# Nanobody variants against a DUF4242 domain-containing protein

Target, a DUF4242 domain-containing protein from Pseudomonadota (possibly a single domain of it): MPQYMVERHLPGITPEQLTAAASRAKQVTAKLTNEGKPVRYLRSTFVPSEEKCFCLFEAPSAERVREANVLAEIPLLRITEVAHIAADDLA

Starting nanobody, numbered sequentially along the chain: QVQLQESGGGLVQPGGSLTLSCAASGYTIEYYAMGWFRQAPGKENEGVAAIFTRTGRTTYADSVKGRFTISRDNAKDTVYLRMNSLKPEDTAIYYCASGLFLTLRPSEYRYWGQGTQVTVSS

Backbone model:
């Protein structure tokens, strides 16, 4: 399945709030998947200097990712399809 | 710079109605939570109503349920509080605030307006 990056601006977020939001994203995506709507929360990268979070999801479409994030009620700015290059995949 | 500016406060008779407005500048409210809070003299700041602006989901203090309605206009970056059936105990300074998540806890809101006075008196 394609992967999507969700960009969020989270001014003033605390570590406790960040962990709680991540847990909610995990729970919502698991619920949707159990209902036959595949979407998986993979990880988040938080950038403290910009107060931004970049959250990675796997789903058949951007609309499925939007559905999960709207249900989780976590701030989002935009959703972008992404591809990854990992060092371990290179010679 | 984020600024929140309340307006619409005033003097009203018991049973009357007012609508408060909160205009945000330097900020796109659609992505966040917005709330209305109030403080009467000698009392602590209390949450009145809040909205998660993306979904429109709301929460209200028990004391205002059925009488107050929070709404938003994301295109204007503005949040409203329609107050009906006003009582003397609703007299307070009303503050608009912005935070990340839907809650009535004042401590979770980062940006605050200056407040607008609502006085309910015969």
């Amino acid at each position: 399945m394609p992967q999507y990056m969700v960009e969020r601006h989270l001014p003033g977020i605390t570590p406790e709030q960040l962990t709680a939001a991540a847990s909610r994203a995990k729970q919502v995506t698991a619920k949707l998947t159990n209902e036959g709507k595949p979407v998986r929360y993979l990880r988040s990268t938080f950038v403290p200097s910009e107060e931004k979070c970049f959250c990675l999801f796997e789903a058949p479409s951007a609309e499925r990712v939007r559905e999960a994030n709207v249900l989780a009620e976590i701030p989002l700015l935009r959703i972008t399809e992404v591809a990854h290059i990992a060092a371990d995949d290179l010679a | 710079q984020v600024q929140l500016q309340e307006s619409g406060g005033g003097l009203v008779q018991p049973g009357g109605s007012l609508t408060l407005s909160c205009a945000a500048s330097g900020y796109t409210i659609e992505y966040y939570a917005m709330g209305w809070f109030r403080q009467a003299p000698g009392k602590e700041n209390e949450g009145v109503a809040a909205i998660f602006t993306r979904t429109g989901r709301t929460t209200y203090a028990d004391s205002v349920k059925g009488r107050f309605t929070i709404s938003r206009d994301n295109a204007k970056d503005t949040v409203y509080l329609r107050m009906n059936s006003l009582k003397p105990e609703d007299t307070a300074i009303y503050y608009c605030a912005s935070g990340l998540f839907l809650t009535l806890r004042p401590s979770e809101y980062r940006y605050w307006g200056q407040g607008t006075q609502v006085t309910v008196s015969s």

All structures and effects described here are unverified computational predictions, not measurements.

## 1. R54W, T55K and R110Q

Following R54W, T55K and R110Q, predicted binding was greatly reduced relative to the starting design. In the binder's CDR2, Arg54 had rested on target Val70, close to the like-charged Arg66, and Thr55 had hydrogen-bonded to target Glu73. In CDR3, Arg110 had lain against target Pro11 and Gly12 and formed a salt bridge with Glu51. The variant could not be placed reliably, and no single change could be blamed.

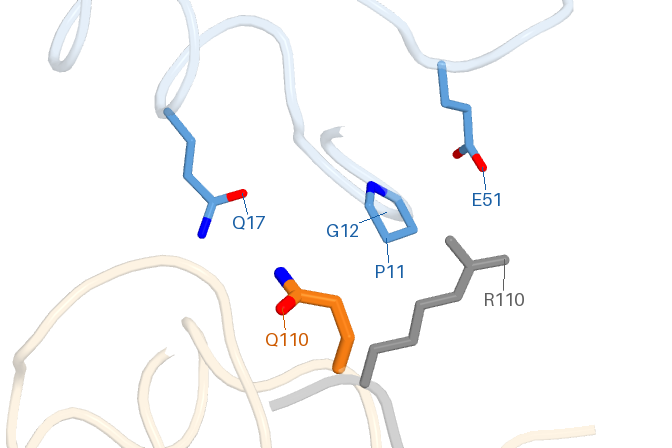
R110Q near target Pro11, Gly12 and Glu51, with the old side chain in gray, the new one in orange and target residues in blue. Dashes in these pictures mark polar contacts in a single prediction; the description keeps to bonds found in a majority of the models.

## 2. R57S

Taken alone, R57S was predicted to bind less tightly than the starting design. Arg57 in CDR2 had both lain against target Glu73 and paired with its charge. The variant's position was uncertain, but a short, neutral serine presumably could supply neither the reach nor the charge.

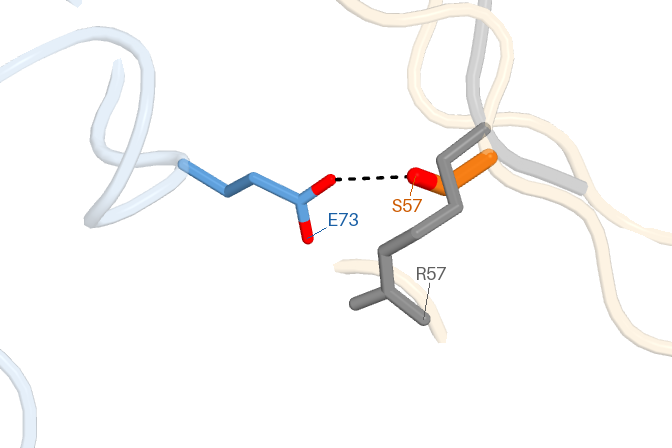
R57S beside target Glu73.

## 3. T55Y

Due to T55Y, the modelled interaction was severely undermined. The small hydroxyl-bearing side chain of binder Thr55 had suited its hydrogen bond to target Glu73. Tyrosine carries its hydroxyl much farther out, on a bulky ring, which may explain why no dependable binding geometry emerged.

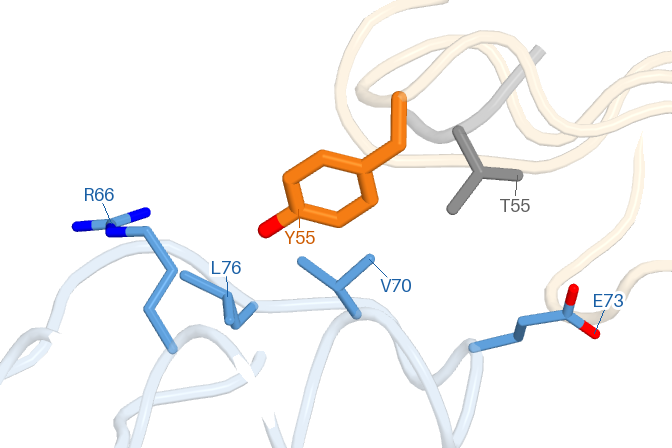
T55Y with target Arg66, Val70, Glu73 and Leu76.

## 4. F101Y

F101Y, compared with the starting design, produced much looser predicted binding. Phe101 in CDR3 had sat against target Ile13, Gln17, Ala21 and Pro75, a largely nonpolar patch between a helix and neighbouring loops. The variant's placement was unresolved; the added hydroxyl may have lacked room or a polar partner.

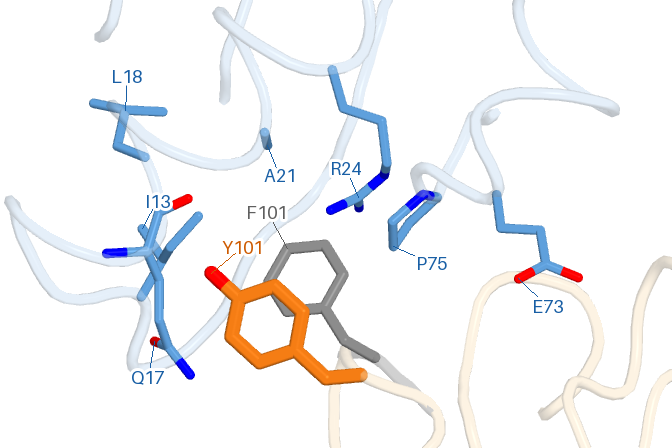
F101Y laid onto the earlier design's pose, near target Ile13, Gln17, Ala21 and Pro75.

## 5. R110W

Predicted binding with R110W worsened sharply. The change removed the charge that had paired with target Glu51 and replaced a flexible chain beside Pro11 and Gly12 with a rigid ring system. Either could have mattered, and the modelled complex was too uncertain to distinguish them.

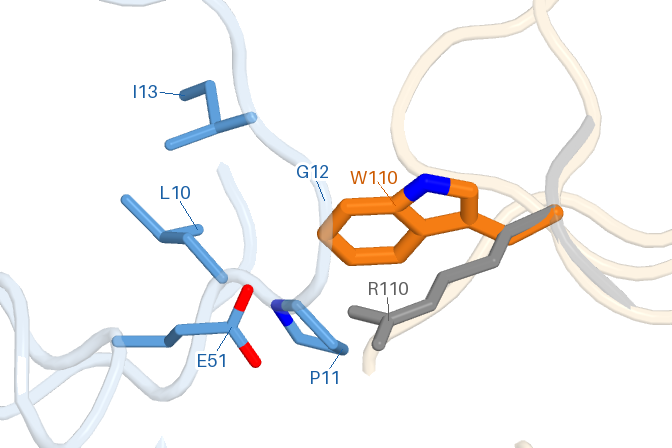
R110W laid onto the earlier design's pose, near target Pro11, Gly12 and Glu51.

## 6. Y32L

Following Y32L, computed binding was greatly reduced. Tyr32 in CDR1 had hydrogen-bonded to the backbone of target His9, in a strand, while leaning on Pro75. No reliable arrangement was found for the variant. Leucine is shorter and its side chain cannot form hydrogen bonds, so the link to the strand was probably lost.

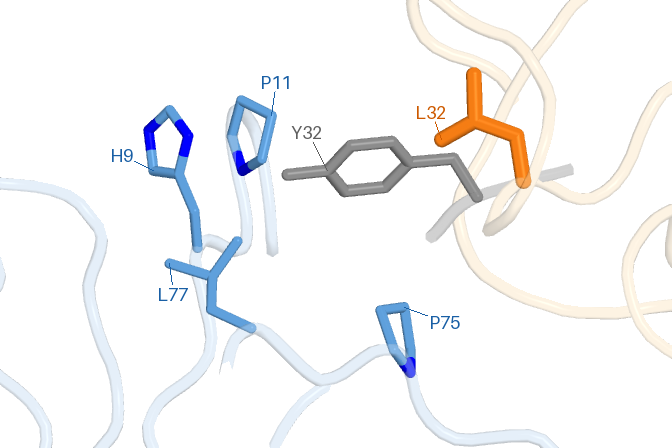
Y32L with target His9, Pro11, Pro75 and Leu77.

## 7. L100Y

On its own, L100Y was predicted to bind far less tightly than the starting design. Leu100 in CDR3 had nestled among the target loop residues Leu10, Pro11, Ile13 and Pro75. The variant could not be positioned with confidence, plausibly because the tyrosine ring was too large for this space.

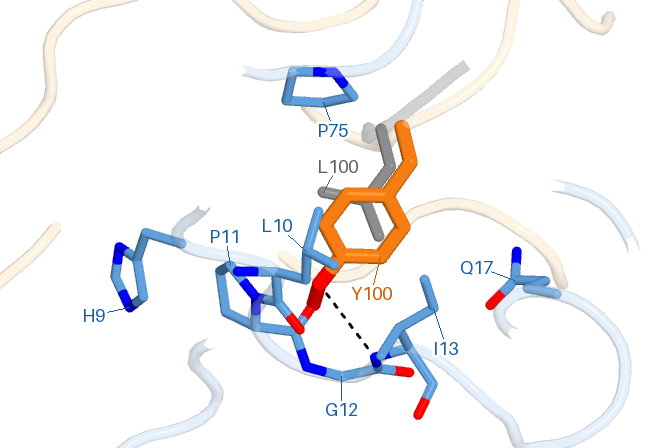
L100Y among target Leu10, Pro11, Ile13 and Pro75.

## 8. Y111H

Due to Y111H, the predicted interaction was undermined. Tyr111 in CDR3 had only grazed target Pro11, and the histidine variant had no well-defined placement. So slight a contact did not readily explain the loss.

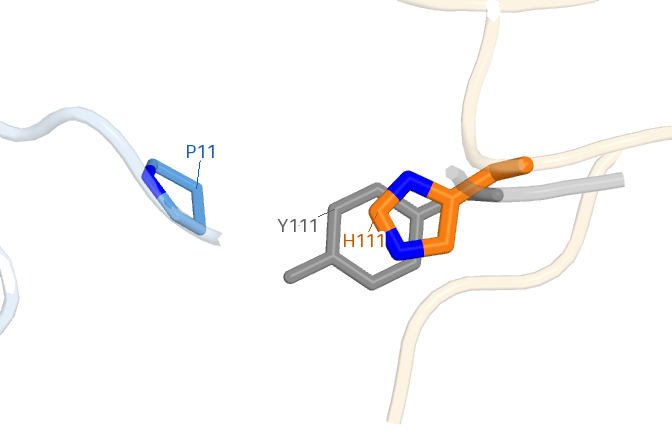
Y111H beside target Pro11.

## 9. Y32R

Y32R, compared with the starting design, produced much looser modelled binding. Tyr32 had linked the binder to the target's His9 backbone and Pro75. Arginine can also donate hydrogen bonds, but it is flexible and adds positive charge. The complex was too uncertain to show why it fared poorly in this sequence.

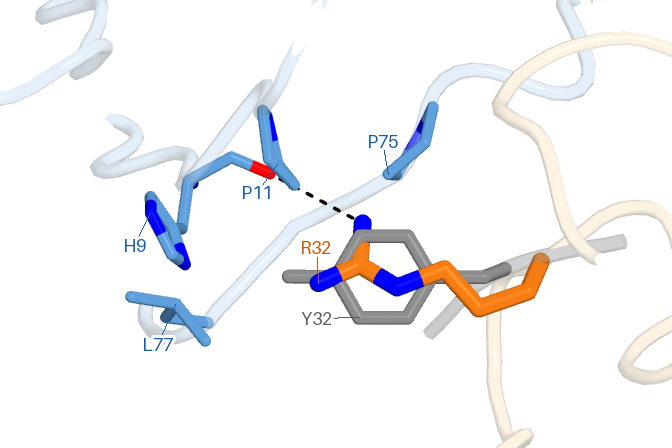
Y32R with target His9, Pro11, Pro75 and Leu77.

## 10. T53S, R54A and R110K

Predicted binding with T53S, R54A and R110K improved, and this variant became the current lead. Binder position 53 made no consistent contact with either side chain. Ala54 only brushed target Val70, but it removed the positive charge near target Arg66. Lys110 stayed against target Pro11 while giving up the Gly12 contact and the Glu51 salt bridge.

Elsewhere, binder Tyr31 gained a hydrogen bond to target Arg66 and contact with Pro75, and moved off Leu77. Relief of charge repulsion at Arg66 was a plausible cause of the gain, although no change was tested alone.

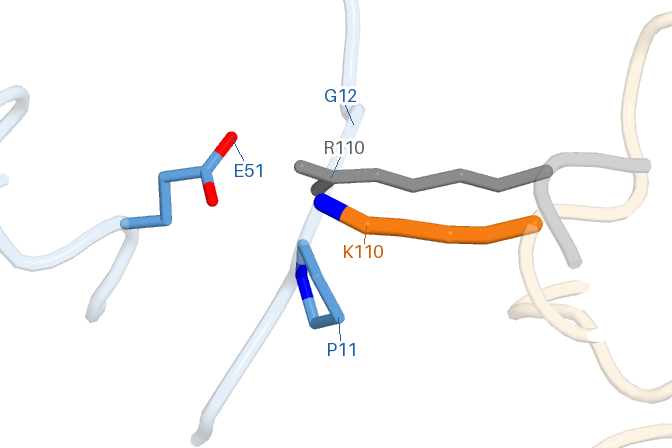
R110K near target Pro11, Gly12 and Glu51.

## 11. L100F

Following L100F, predicted binding was greatly reduced relative to the current lead. The leucine's contacts with target Leu10, Pro11, Ile13 and Pro75 gave way to an unresolved complex. Phenylalanine lacks tyrosine's hydroxyl yet fared poorly too, which pointed to ring size or shape as the problem.

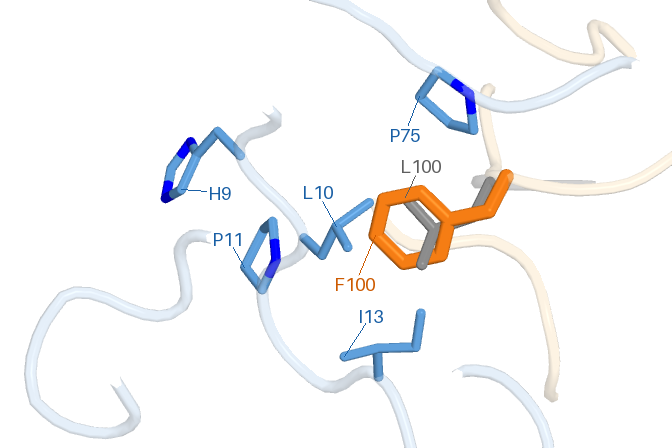
L100F among target Leu10, Pro11, Ile13 and Pro75.

## 12. L100A

Taken alone, L100A was expected to bind less tightly than the current lead. Binder Ala100 still touched target Pro75 but no longer reached Leu10, Pro11 or Ile13. Its methyl group apparently fitted, but offered nothing in exchange for the lost packing.

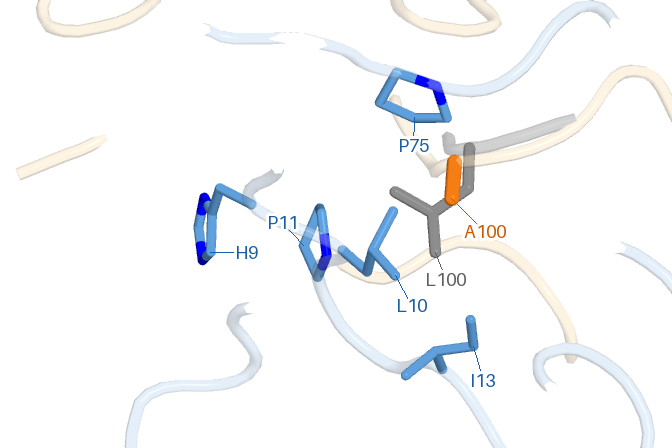
L100A with target Leu10, Pro11, Ile13 and Pro75.

## 13. F101L

Due to F101L, the computed interaction was severely undermined. The binder's phenyl ring had spanned target Ile13, Gln17, Ala21 and Pro75, whereas the variant lacked a trustworthy placement. Since leucine is also nonpolar, the patch seemed to need the ring's broad, flat shape as well as its hydrophobicity.

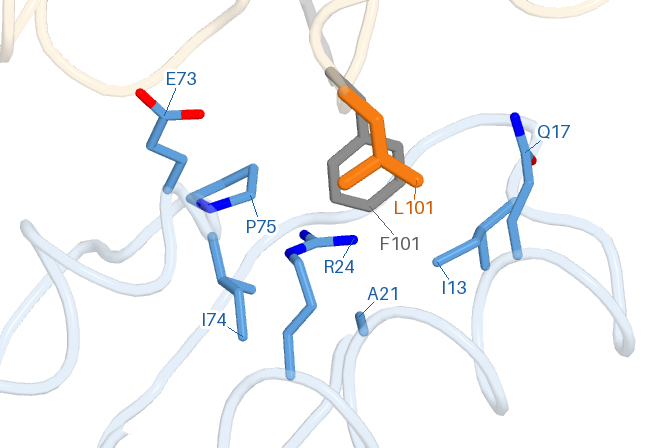
F101L near target Ile13, Gln17, Ala21 and Pro75.

## 14. Y32W, F52Y and R57S

Y32W, F52Y and R57S, compared with the current lead, produced much looser predicted binding. Tyr32 had bonded to the target's His9 backbone, while Phe52 and Arg57 in CDR2 had both lain against target Glu73. The variant could not be reliably placed. R57S, which removes the salt bridge, had already been unfavorable alone; the effects of the two aromatic changes could not be separated.

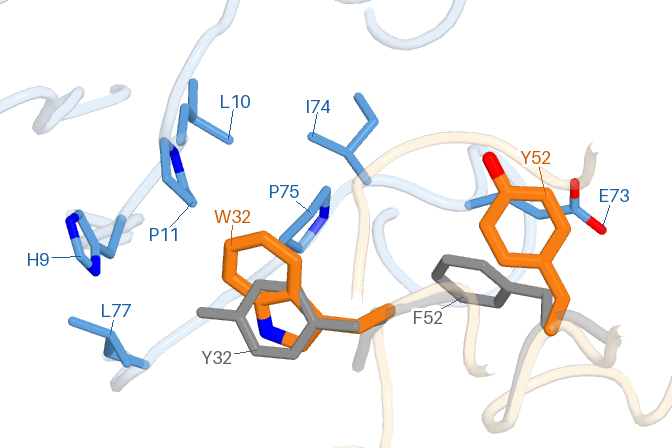
Y32W and F52Y near target His9, Glu73 and Pro75.

## 15. F52Y, L100Y and F101L

Modelled binding with F52Y, L100Y and F101L worsened sharply. The original residues had covered target Glu73 and the nonpolar surface around Ile13 and Pro75, and no clear arrangement replaced theirs. Both CDR3 changes had been strongly unfavorable singly, so the result said little about F52Y.

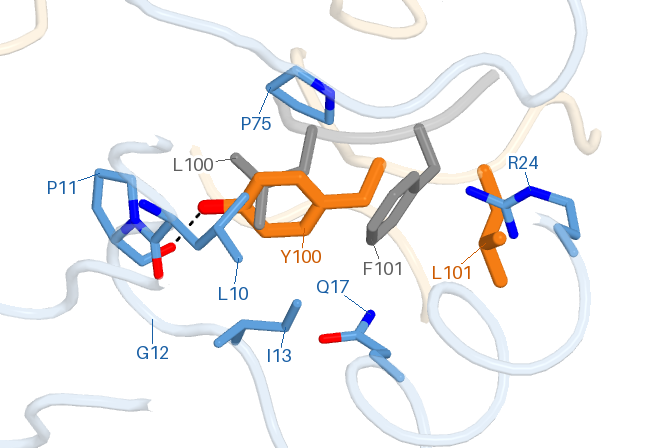
L100Y and F101L near target Leu10, Pro11, Ile13 and Pro75.

## 16. Y31F, A54L and F101Q

Following Y31F, A54L and F101Q, predicted binding was greatly reduced. Y31F deleted the hydroxyl available for bonding to target Arg66, A54L added bulk beside target Val70, and F101Q offered a polar amide to the largely nonpolar patch. Any of these might have contributed, and the variant's position remained uncertain.

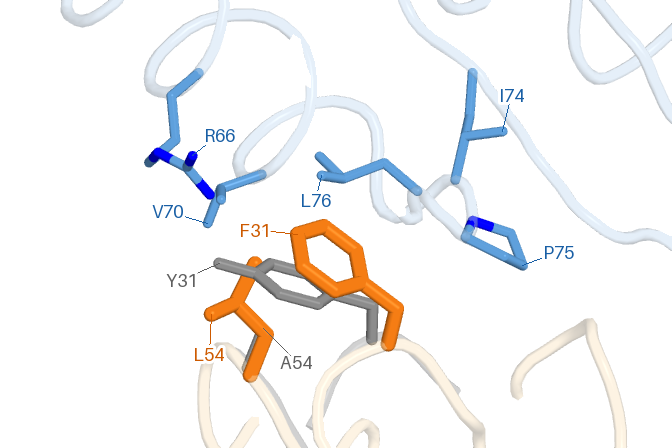
Y31F and A54L laid onto the earlier design's pose, near target Arg66, Val70, Pro75 and Leu76.

## 17. L100N

Taken alone, L100N was predicted to bind far more tightly than the current lead, which it replaced. Binder Asn100 kept contact with target Leu10 and Pro75 and gained a hydrogen bond to the Pro11 backbone. Leucine's packing against Pro11 and Ile13 was lost, as was the contact between binder Phe101 and target Gln17.

Asparagine is close to leucine in size but ends in a polar amide. The site therefore seemed to reward a compact side chain able to bond to the loop backbone, consistent with the poorer results for alanine and both aromatic residues.

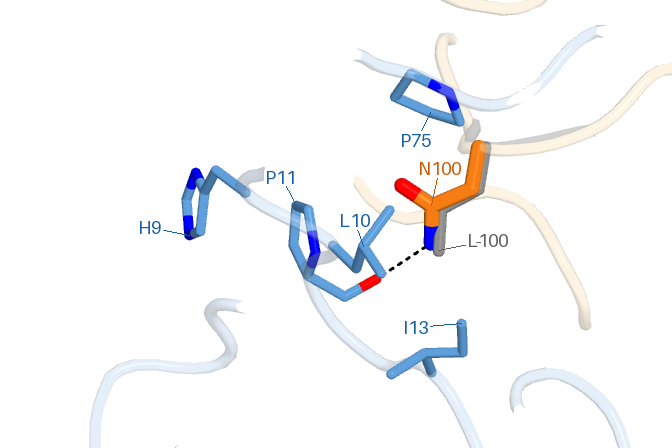
L100N among target Leu10, Pro11, Ile13 and Pro75.

## 18. Y32R

Due to Y32R, the predicted interaction was reinforced, and the variant became the current lead. Like tyrosine, binder Arg32 hydrogen-bonded to the target's His9 backbone and rested on Pro75. Binder Ala54 settled against target Val70, while Asn100 lost contact with target Pro75.

The same change had been strongly unfavorable in the starting design, so its effect evidently depended on the intervening changes. Removal of Arg54 may have made another positive charge tolerable, or Asn100 may have altered the local fit, but the contacts did not settle this.

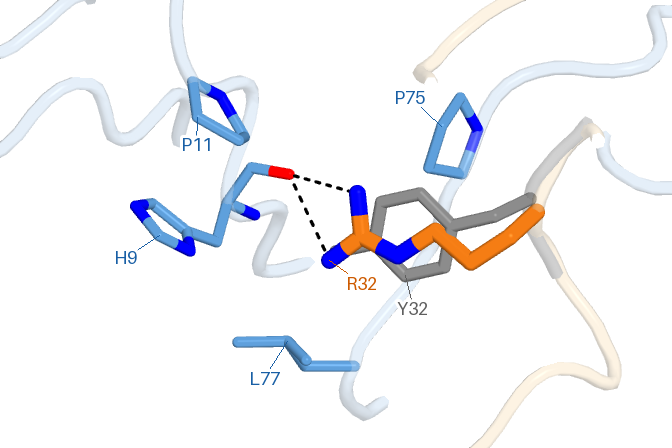
Y32R with target His9, Pro11, Pro75 and Leu77.

## 19. Y111I

Y111I, compared with the current lead, produced roughly equivalent predicted binding and was not carried forward. Binder Tyr111 had rested on target Pro11, whereas isoleucine made no consistent contact. This packing thus appeared dispensable here, leaving the earlier loss with histidine unexplained.

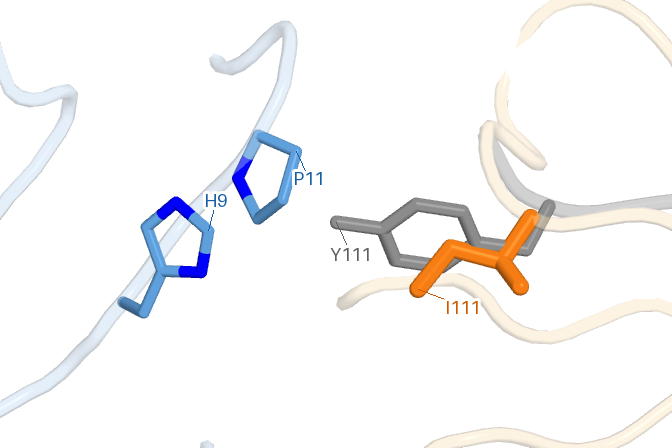
Y111I near target His9 and Pro11.

## Final design and target preferences

The best design was variant 18, carrying Y32R, T53S, R54A, L100N and R110K. Its interface was modelled with confidence, and its predicted binding was far better than that of the starting design.

Final sequence: QVQLQESGGGLVQPGGSLTLSCAASGYTIEYRAMGWFRQAPGKENEGVAAIFSATGRTTYADSVKGRFTISRDNAKDTVYLRMNSLKPEDTAIYYCASGNFLTLRPSEYKYWGQGTQVTVSS

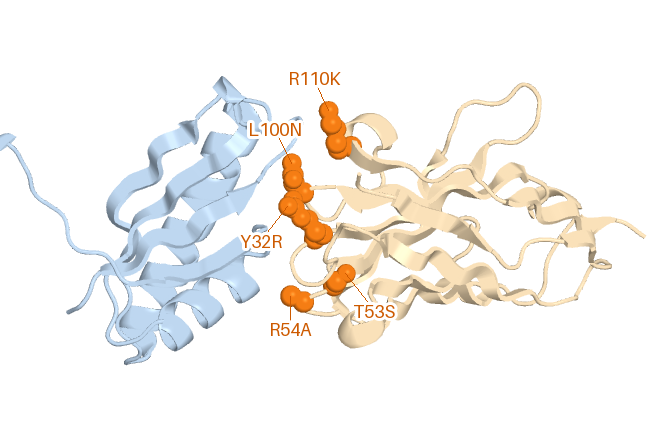
The final complex, with the target in pale blue, the binder in pale orange and side chains that differ from the start as orange spheres.

The predictions favored a binder that combined hydrogen bonds to the target backbone with closely fitted nonpolar packing. Position 100 was best served by a compact amide bonding to target Pro11. Position 32 suited a long hydrogen-bond donor reaching target His9, although arginine helped only after other changes. Position 101 favored phenylalanine, which finally lay against target Ile13, Ala21, Ile74 and Pro75.

Around target Glu73, the predictions favored keeping the binder's Thr55 hydrogen bond and Arg57 salt bridge, with Phe52 alongside. Near target Arg66 and Val70, the best design used Tyr31 as a hydrogen-bond partner and a small, neutral residue at 54, though neither was tested in isolation. Binder Glu108 bonded to target Gln17 and was never varied, and the salt bridge to target Glu51 was not essential.

The predictions argued against aromatic rings or alanine at 100, leucine or tyrosine at 101, leucine at 32, tyrosine at 55, serine at 57, tryptophan at 110 and histidine at 111. More tentatively, they favored keeping positive charge away from target Arg66.